The starting design is a 94-residue minibinder directed at arsenite methyltransferase. No assay stands behind this account: all structures and effects on binding are model predictions.

Target sequence: MSLLTTTHVCPTEISIILNNRIRRWLQNPRKILGPYIKEGMDVLEVGCGPGFFTLDMARMVGENGQVVAVDLQEGMLAKVREKIRRIGTGLNIVLHKCDEDRIGVSGNFDFVFLFYMVHEVVDKEAFFRELESLLKKDGQIYIAEPPLHVSKKAFEETVMIAGKAGFTVVDRPKRFPDKIIVLKKA

Starting design: DDFFGDDDDDDIDDEDAEQMLKFAERYLRPVIRLMRELAGRDDPVSKLAMKELAKMGYRAFRKAERYARKFGKPHRLRRARRLMRRILYIYRNR

Here is the predicted structure of the unmutated complex.
């Protein structure tokens, strides 16, 4: 692993690389996802962004599993596509552009990963109902929301909405600074 | 954008400040580790990375210092200062 080739690199590019390295230290994908993702699983990631977790999840599920990564923004999916081309050859990743009001994928998933995105969903009730139809009977949903940006009250309102959609909280992992819950079907 | 969210925090309370300060301490540790990995390297990219890390560490430290003073948390302030002194030491001896 060498992020420091002999190519010409400016301070801004160095900052981006260093911030990514620090984020991986603080929000290590394998440590966060290890308790939930097993070889062969079908995983849904809603709000994948530029793919910070996406390739790690695909490596964890292996060739007999799959990651479906969804984002509203085509620009974000393009970044994931380029990342797959560069360092993710052979990973089983399906990219899907969603709409503002629908995830719009089909399937039955073992695990759904929602990182820093639920607070942006306008109709949370419809969102969780759609997730209910996509999650396997024994599947889990992991939700993390950022600190200070999402209040304790707003987070608990989201939990209540998920409950009305047929989910129950089975864990509240403590990983500072995020607010986190794990859901299963009730 | 910045690793601590938007600036401040009209409605943060004492518990929020404590959590933010703990996070700043956690942030400074990988900064120190990366600076140690780069120390002694003479290539231009490594030198630039070292400088950027020191700046990132200082920014996080300044935020921690502001919160520790605002909310009267001298123990947290001493911890942040200790970590910042390590950053400065590594940088001066790079």
């Amino acid at each position: 692993m060498s992020l420091l080739t002999t190519t010409h690199v400016c301070p801004t590019e160095i900052s981006i690389i260093l911030n990514n390295r620090i984020r991986r230290w603080l929000q290590n994908p394998r440590k966060i996802l290890g308790p939930y993702i097993k070889e062969g699983m079908d995983v849904l990631e809603v709000g994948c962004g530029p793919g910070f977790f996406t390739l790690d999840m695909a490596r964890m599920v292996g060739e007999n599993g799959q990651v479906v990564a969804v984002d509203l923004q085509e620009g974000m999916l393009a970044k994931v596509r380029e990342k797959i081309r560069r360092i993710g050859t052979g990973l089983n990743i399906v990219l899907h552009k969603c709409d503002e009001d629908r995830i719009g994928v089909s399937g039955n998933f073992d695990f759904v990963f929602l990182f820093y995105m639920v607070h942006e969903v306008v109709d949370k009730e419809a969102f969780f109902r759609e997730l209910e139809s996509l999650l396997k009977k024994d599947g889990q949903i992991y939700i993390a929301e950022p600190p200070l940006h999402v209040s304790k009250k707003a987070f608990e309102e989201t939990v209540m909405i998920a409950g009305k959609a047929g989910f129950t909280v089975v864990d509240r992992p403590k990983r500072f600074p995020d607010k986190i819950i794990v859901l299963k079907k009730a | 954008d910045d690793f601590f969210g938007d600036d401040d925090d009209d409605d943060i309370d004492d518990e929020d400040a404590e959590q933010m300060l703990k996070f700043a301490e956690r942030y400074l540790r990988p900064v120190i580790r990366l600076m140690r990995e780069l120390a002694g390297r003479d290539d231009p990219v490594s030198k630039l990375a070292m400088k950027e890390l020191a700046k990132m560490g200082y920014r996080a430290f300044r935020k921690a210092e502001r919160y520790a003073r605002k909310f009267g948390k001298p123990h947290r302030l001493r911890r942040a200062r200790r970590l910042m002194r390590r950053i400065l030491y590594i940088y001066r001896n790079r």

The binder's first helix lies across target Ile22, Trp25, Leu26 and Phe176, while its second rests on target Pro11, Ile14 and Leu18. An acidic N-terminal loop precedes them, and its Ile12 touches target Leu148. Each step makes substitutions in the running best, initially the starting design. Residues belong to the binder unless labelled as the target's.

## Step 1: Pro30, Leu34 and Leu53

This step puts glutamine in place of Pro30, phenylalanine in place of Leu34 and tyrosine in place of Leu53. The original residues touch target Trp25, Arg21/Ile22 and Leu18, respectively. Engineered into the running best, the set is predicted to loosen binding. Phe34 additionally reaches target Trp25 and Tyr53 target Ile22, but Arg26 loses a hydrogen bond to the target Phe176 backbone. The rings may crowd this surface, though no substitution is isolated.

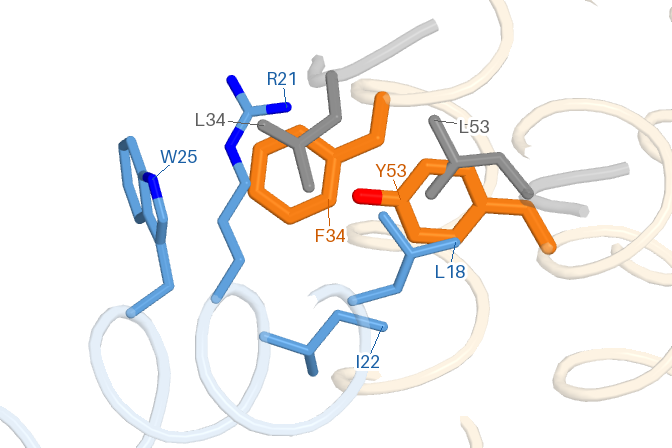
Phenylalanine in place of Leu34 and tyrosine in place of Leu53, with old side chains gray, new ones orange, and target Leu18, Arg21, Ile22 and Trp25 blue. In every panel, a dashed line is a polar contact in that particular model; a bond that most other predictions lack is treated as absent in the text.

## Step 2: Ile12 and Met20

Valine goes in place of Ile12 and phenylalanine in place of Met20, both of which contact target Leu148. The variant seems, by prediction, to bind more strongly and becomes the running best. Both contacts survive, and Phe20 adds target Pro147. A rigid ring plausibly suits this nonpolar patch, although valine may share the credit.

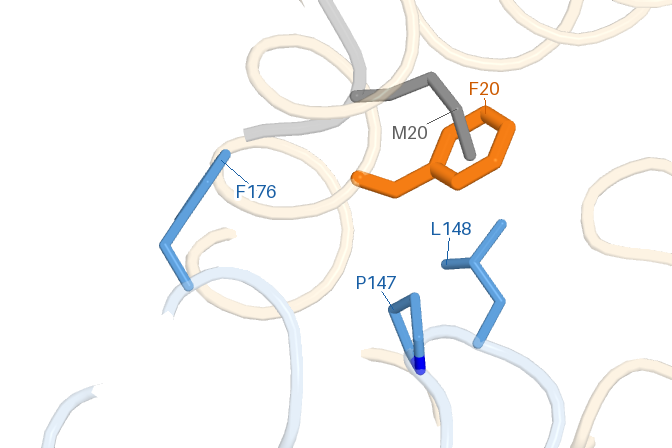
Phenylalanine in place of Met20, with target Pro147, Leu148 and Phe176.

## Step 3: Glu52

Aspartate is tried in place of Glu52, which lies against target Pro11 and Ile14. Predicted binding is steady, and the running best stands. The shorter side chain only grazes the target, suggesting that glutamate's contacts contribute little.

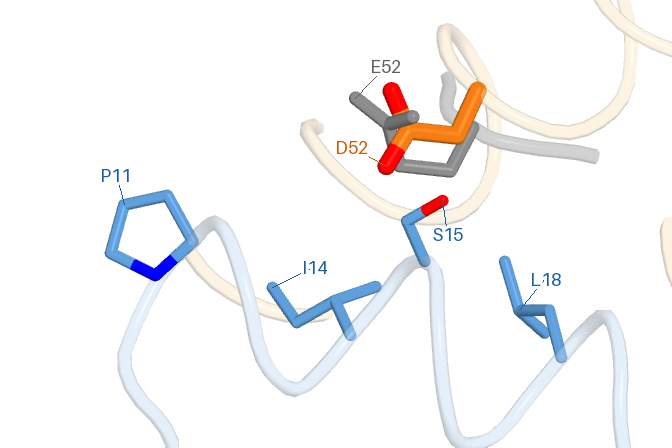
Aspartate in place of Glu52, with target Pro11, Ile14, Ser15 and Leu18.

## Step 4: Asp9 and Glu37

Asparagine goes in place of Asp9, which hydrogen-bonds to target Leu148 and Ser151, and aspartate in place of Glu37, which forms a salt bridge with target Arg21. The computed verdict is neutral, and neither is kept. Asn9 bonds to the backbone of target Leu148 and His149, while Asp37 makes no lasting contact. The salt bridge appears dispensable, unless the effects cancel.

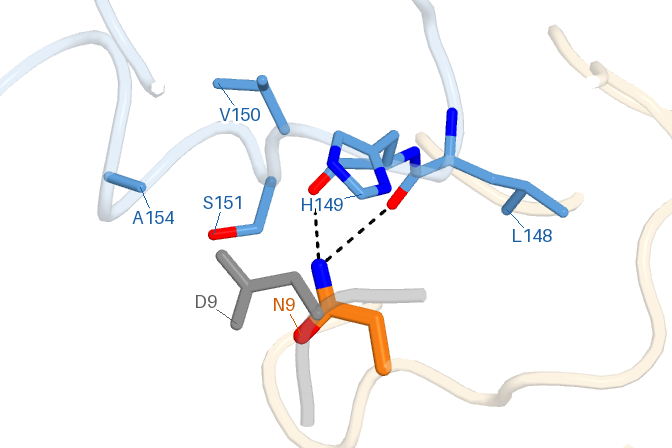
Asparagine in place of Asp9, with target Leu148, His149, Val150, Ser151 and Ala154.

## Step 5: Leu34

Valine is introduced in place of Leu34, which rests on target Ile22. Next to the running best, the variant is predicted to bind worse. Val34 touches target Trp25 instead. Leucine's shape probably fits Ile22 better, and valine is also less suited to a helix.

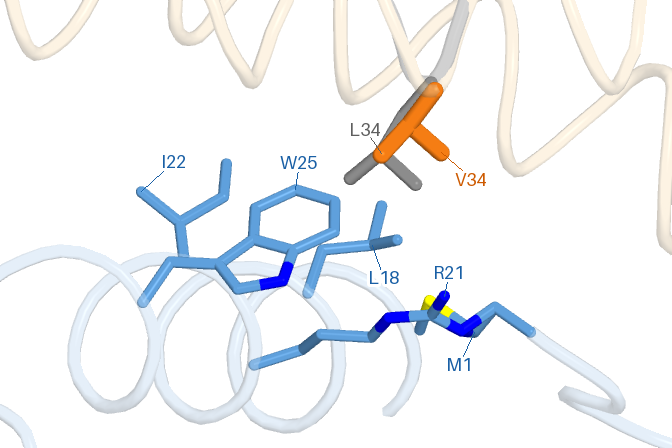
Valine in place of Leu34, with target Met1, Leu18, Arg21, Ile22 and Trp25.

## Step 6: Asp7, Asp8 and Lys22

This step puts asparagine in place of Asp7, tryptophan in place of Asp8 and phenylalanine in place of Lys22, which meet target His149, Leu148 and Phe176, respectively. Placed in the running best, they shift predicted binding unfavorably. Each keeps its partner, but Asp9 loses target Ser151 and Asp11 loses target Lys153. A displaced loop may be responsible.

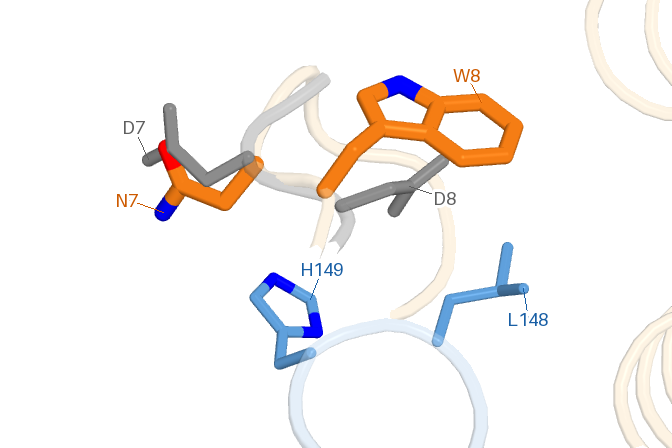
Tryptophan in place of Asp8 and asparagine in place of Asp7, with target Leu148 and His149.

## Step 7: Phe3

Tryptophan goes in place of Phe3, a loop residue touching target Gln27. Engineered into the running best, it is predicted to tighten binding and is carried forward. Trp3 retains that contact, adds target Arg23, Leu26 and Pro147, and hydrogen-bonds to target Tyr116. The indole likely helps through both its broader surface and its NH donor, which phenylalanine lacks.

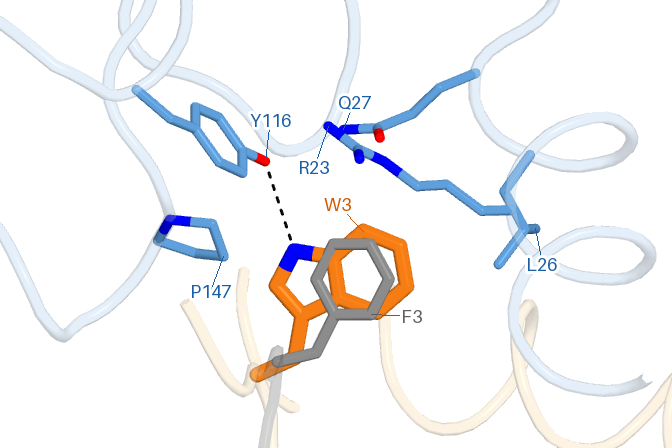
Tryptophan in place of Phe3, with target Arg23, Leu26, Gln27, Tyr116 and Pro147.

## Step 8: Glu15, Tyr27 and Leu48

The substitutions are glutamine in place of Glu15, glutamate in place of Tyr27 and alanine in place of Leu48. Glu15 pairs with target Lys152, Tyr27 covers target Ile22 and Leu26, and Leu48 meets target Pro11 and Ile14. The modelled variant seems to bind far less strongly than the running best. No reliable placement emerges, so its contacts are unknown. Removing a salt bridge and nonpolar packing from both helices may simply be too much at once.

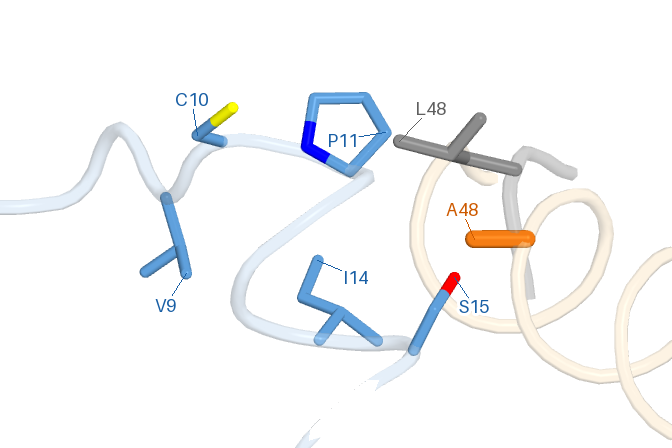
Alanine in place of Leu48, with target Val9, Cys10, Pro11, Ile14 and Ser15.

## Step 9: Phe20

Glutamate is tried in place of Phe20, which contacts target Leu148. Predicted binding is far lower. Glu20 still reaches that leucine, but Trp3 loses its hydrogen bond to target Tyr116 and Asp16 its salt bridge to target Lys179. Pressing a carboxylate against a nonpolar patch that accepts methionine or phenylalanine is probably costly.

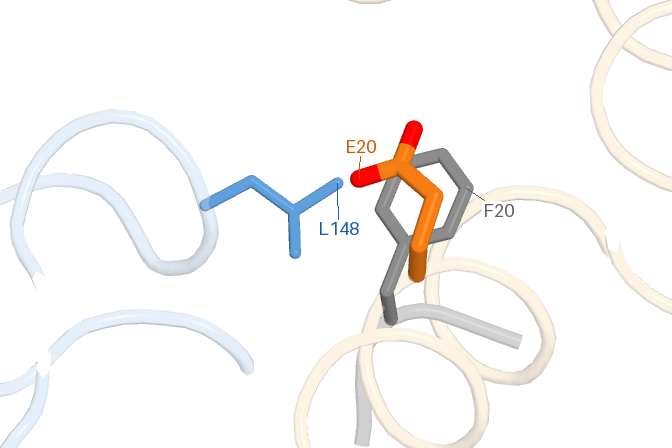
Glutamate in place of Phe20, with target Leu148.

## Step 10: Asp9 and Asp13

Isoleucine goes in place of Asp9, which now touches target Leu148, and asparagine in place of Asp13, which forms a salt bridge with target Lys152. The computed verdict is unfavorable. Neither new residue holds a contact, and the bond from Trp3 to target Tyr116 disappears. Losing polar anchors may loosen the loop.

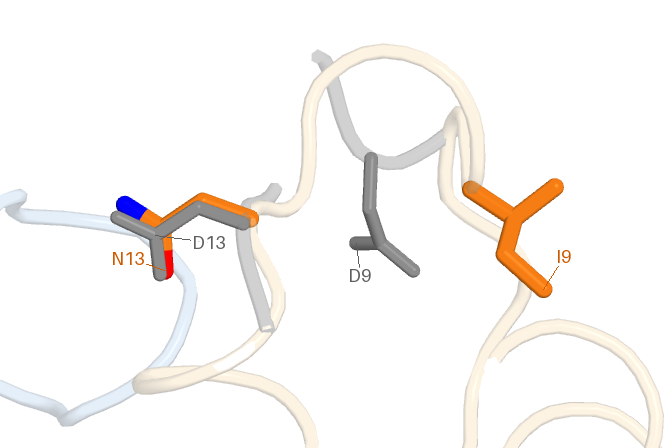
Isoleucine in place of Asp9 and asparagine in place of Asp13, with the old binder overlaid on the new pose and no target residue near enough to draw.

## Step 11: Gln19, Arg26 and Lys63

This step puts histidine in place of Gln19, leucine in place of Arg26 and phenylalanine in place of Lys63. The first two positions contact target Phe176, and Lys63 grazes target Leu148. Next to the running best, the variant is predicted to bind worse. His19 keeps its partner, the binder's new Leu26 moves to target Leu26, and Phe63 settles on target Leu148. Trp3 again loses its bond to target Tyr116, which the added nonpolar contact may not offset.

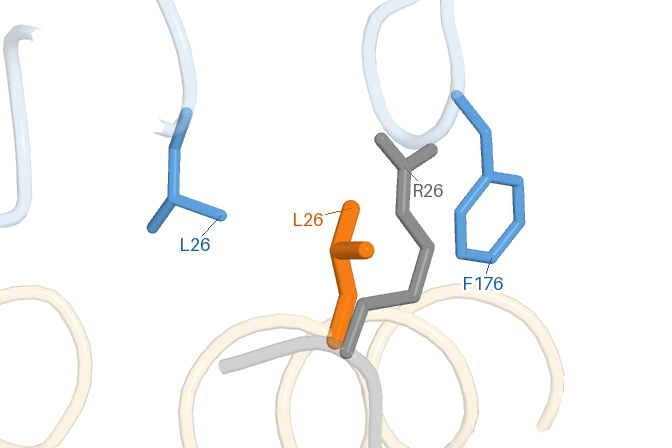
Leucine in place of Arg26, with target Leu26 and Phe176.

## Step 12: Ala49

Tyrosine goes in place of Ala49, which only brushes target Ile14 and Leu18. Placed in the running best, it leaves predicted binding about where it was and is not kept. Tyr49 packs against both residues, while Leu48 loses target Pro11, so the gain and loss may balance.

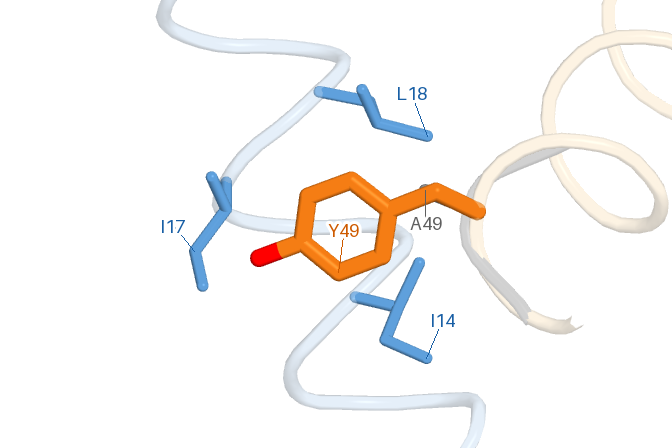
Tyrosine in place of Ala49, with target Ile14, Ile17 and Leu18.

## Step 13: Leu48 and Leu53

Glycine goes in place of Leu48, which contacts target Pro11 and Ile14, and phenylalanine in place of Leu53, which contacts target Leu18. Engineered into the running best, the pair loosens modelled binding. Phe53 extends to target Ile22, but Gly48 makes no stable contact. Lost packing and a more flexible helix are plausible causes, though the ring may also contribute.

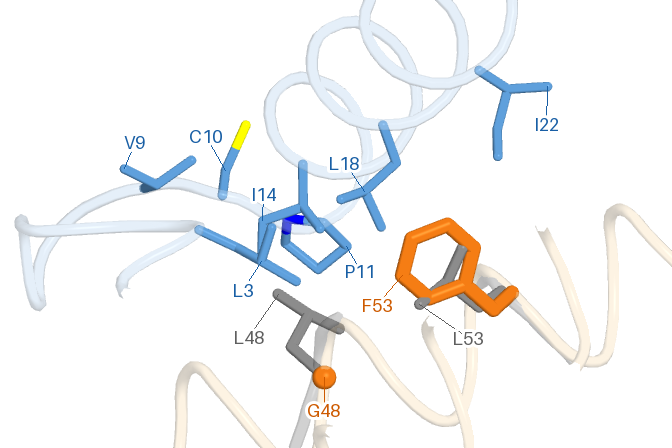
Phenylalanine in place of Leu53 and glycine in place of Leu48, with target Leu3, Val9, Cys10, Pro11, Ile14, Leu18 and Ile22.

## Step 14: Gln19, Leu48 and Leu53

The substitutions are glutamate in place of Gln19, tyrosine in place of Leu48 and alanine in place of Leu53. The originals touch target Phe176, Pro11/Ile14 and Leu18, respectively. By prediction, the variant seems to bind less strongly than the running best. Glu19 and Tyr48 keep their partners, whereas Ala53 hardly reaches target Leu18. Uncovering that leucine, or placing a charge beside target Phe176, could explain the decline.

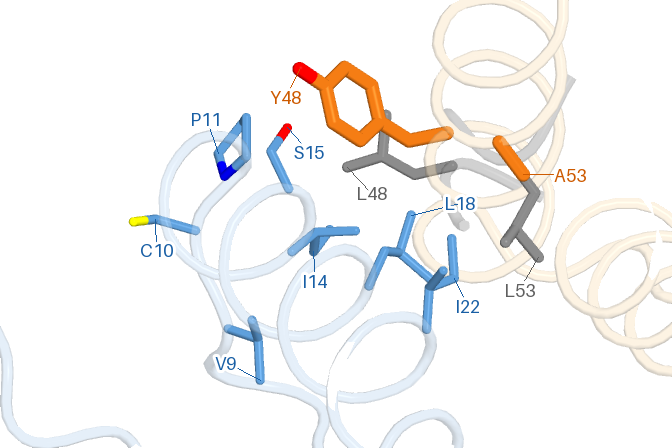
Tyrosine in place of Leu48 and alanine in place of Leu53, with target Val9, Cys10, Pro11, Ile14, Ser15, Leu18 and Ile22.

## Step 15: Arg26 and Leu53

Tryptophan goes in place of Arg26, beside target Phe176, and phenylalanine in place of Leu53, on target Leu18. Predicted binding is lower. Trp26 adds target Leu26 and Phe53 adds target Ile22, while Gln19 leaves target Phe176. The contacts do not explain the result, but it echoes the earlier variants with a ring at position 53.

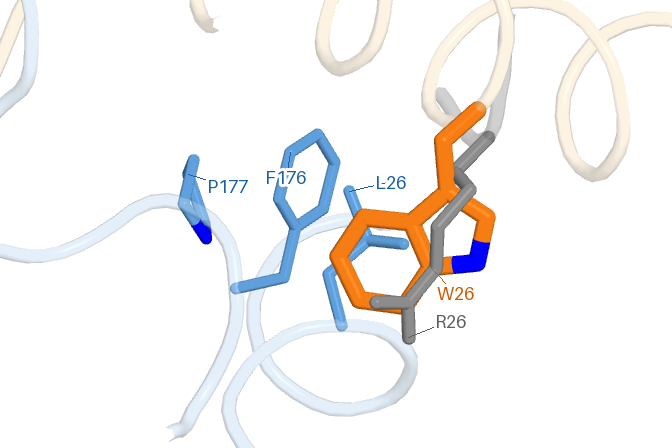
Tryptophan in place of Arg26, with target Leu26, Phe176 and Pro177.

## Step 16: Lys22 and Phe23

Leucine goes in place of Lys22, which touches target Phe176, and methionine in place of Phe23, which spans target Leu26, Phe176 and Pro177. The computed verdict is unfavorable. Leu22 keeps its contact, but Met23 misses target Leu26, and Trp3 loses target Arg23. The ring may bridge these surfaces better, although losing the lysine could also matter, as in step 6.

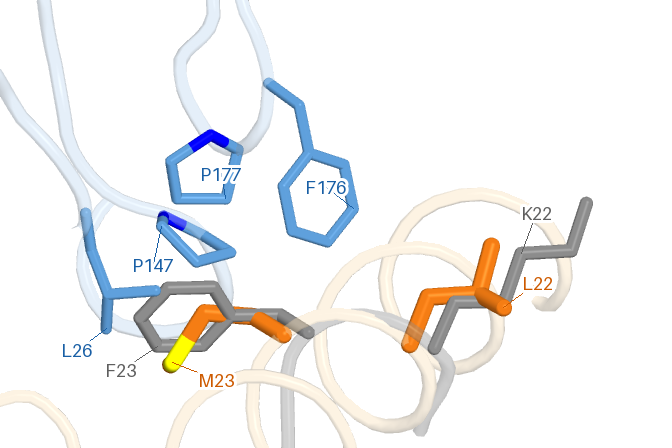
Methionine in place of Phe23 and leucine in place of Lys22, with target Leu26, Pro147, Phe176 and Pro177.

## Step 17: Asp9, Gln19 and Pro30

This step puts threonine in place of Asp9, glycine in place of Gln19 and valine in place of Pro30. The originals contact target Leu148, Phe176 and Ile22/Trp25, respectively. Next to the running best, the variant is predicted to bind better, and all three are kept. Thr9 forms a backbone-to-backbone hydrogen bond with target Leu148 and touches target His149 and Ser151, while Asp11 gains a bond to that serine. Val30 adds target Leu26, and Gly19 only skims target Phe176 and Pro177. A better-seated loop and a helix freed of proline may both help, but their shares are unresolved.

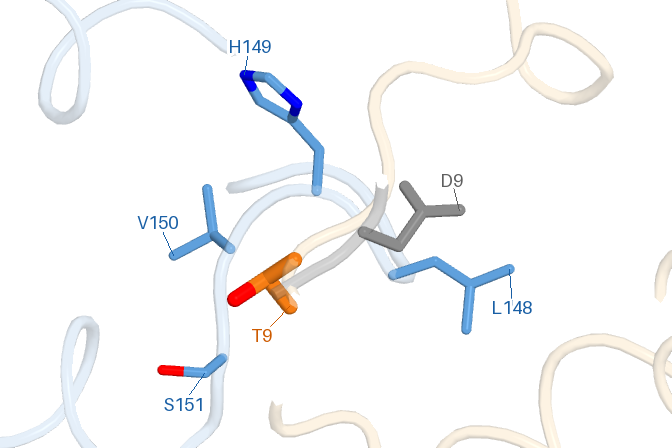
Threonine in place of Asp9, with target Leu148, His149, Val150 and Ser151.

## The resulting design

The overall best carries Trp3, Thr9, Val12, Gly19, Phe20 and Val30 from steps 2, 7 and 17. It is predicted to bind far better than the starting design, with a confidently modelled interface.

Final design: DDWFGDDDTDDVDDEDAEGFLKFAERYLRVVIRLMRELAGRDDPVSKLAMKELAKMGYRAFRKAERYARKFGKPHRLRRARRLMRRILYIYRNR

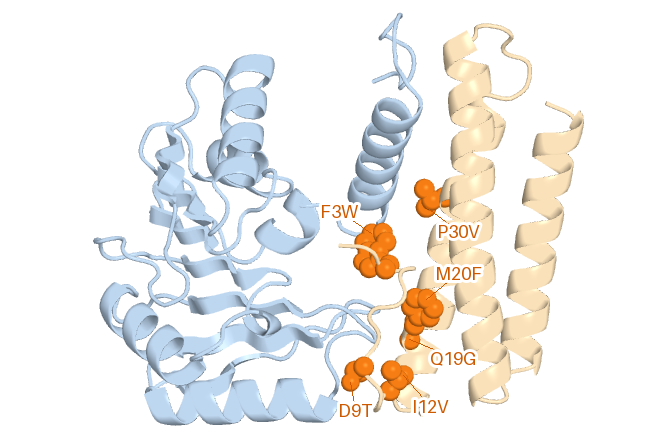
The whole final complex, with the target pale blue, the binder pale orange and side chains that differ from the start as orange spheres.

## What the predictions favor

Single substitutions give the clearest guidance. The predictions favor tryptophan at position 3, packing on target Arg23, Leu26 and Gln27 and bonding to target Tyr116. Position 20 needs a nonpolar side chain against target Leu148, with glutamate strongly disfavored, and leucine is preferred to valine at position 34 against target Ile22.

Combined substitutions suggest keeping the aromatic Phe23 and Tyr27, with a compact nonpolar residue at position 30, over target Ile22, Trp25 and Leu26. They also support leucines at positions 48 and 53, against target Ile14 and Leu18, and a small polar residue at position 9, in a loop that hydrogen-bonds along target Leu148 to Ser151. Positions 49 and 52 tolerate the changes tried.

Designs should avoid stripping nonpolar packing from the helices or adding bulk merely to gain contact. Variants with rings at positions 8, 22, 26, 34, 48, 53 or 63 all have weaker predicted binding, although none of those rings is tested alone.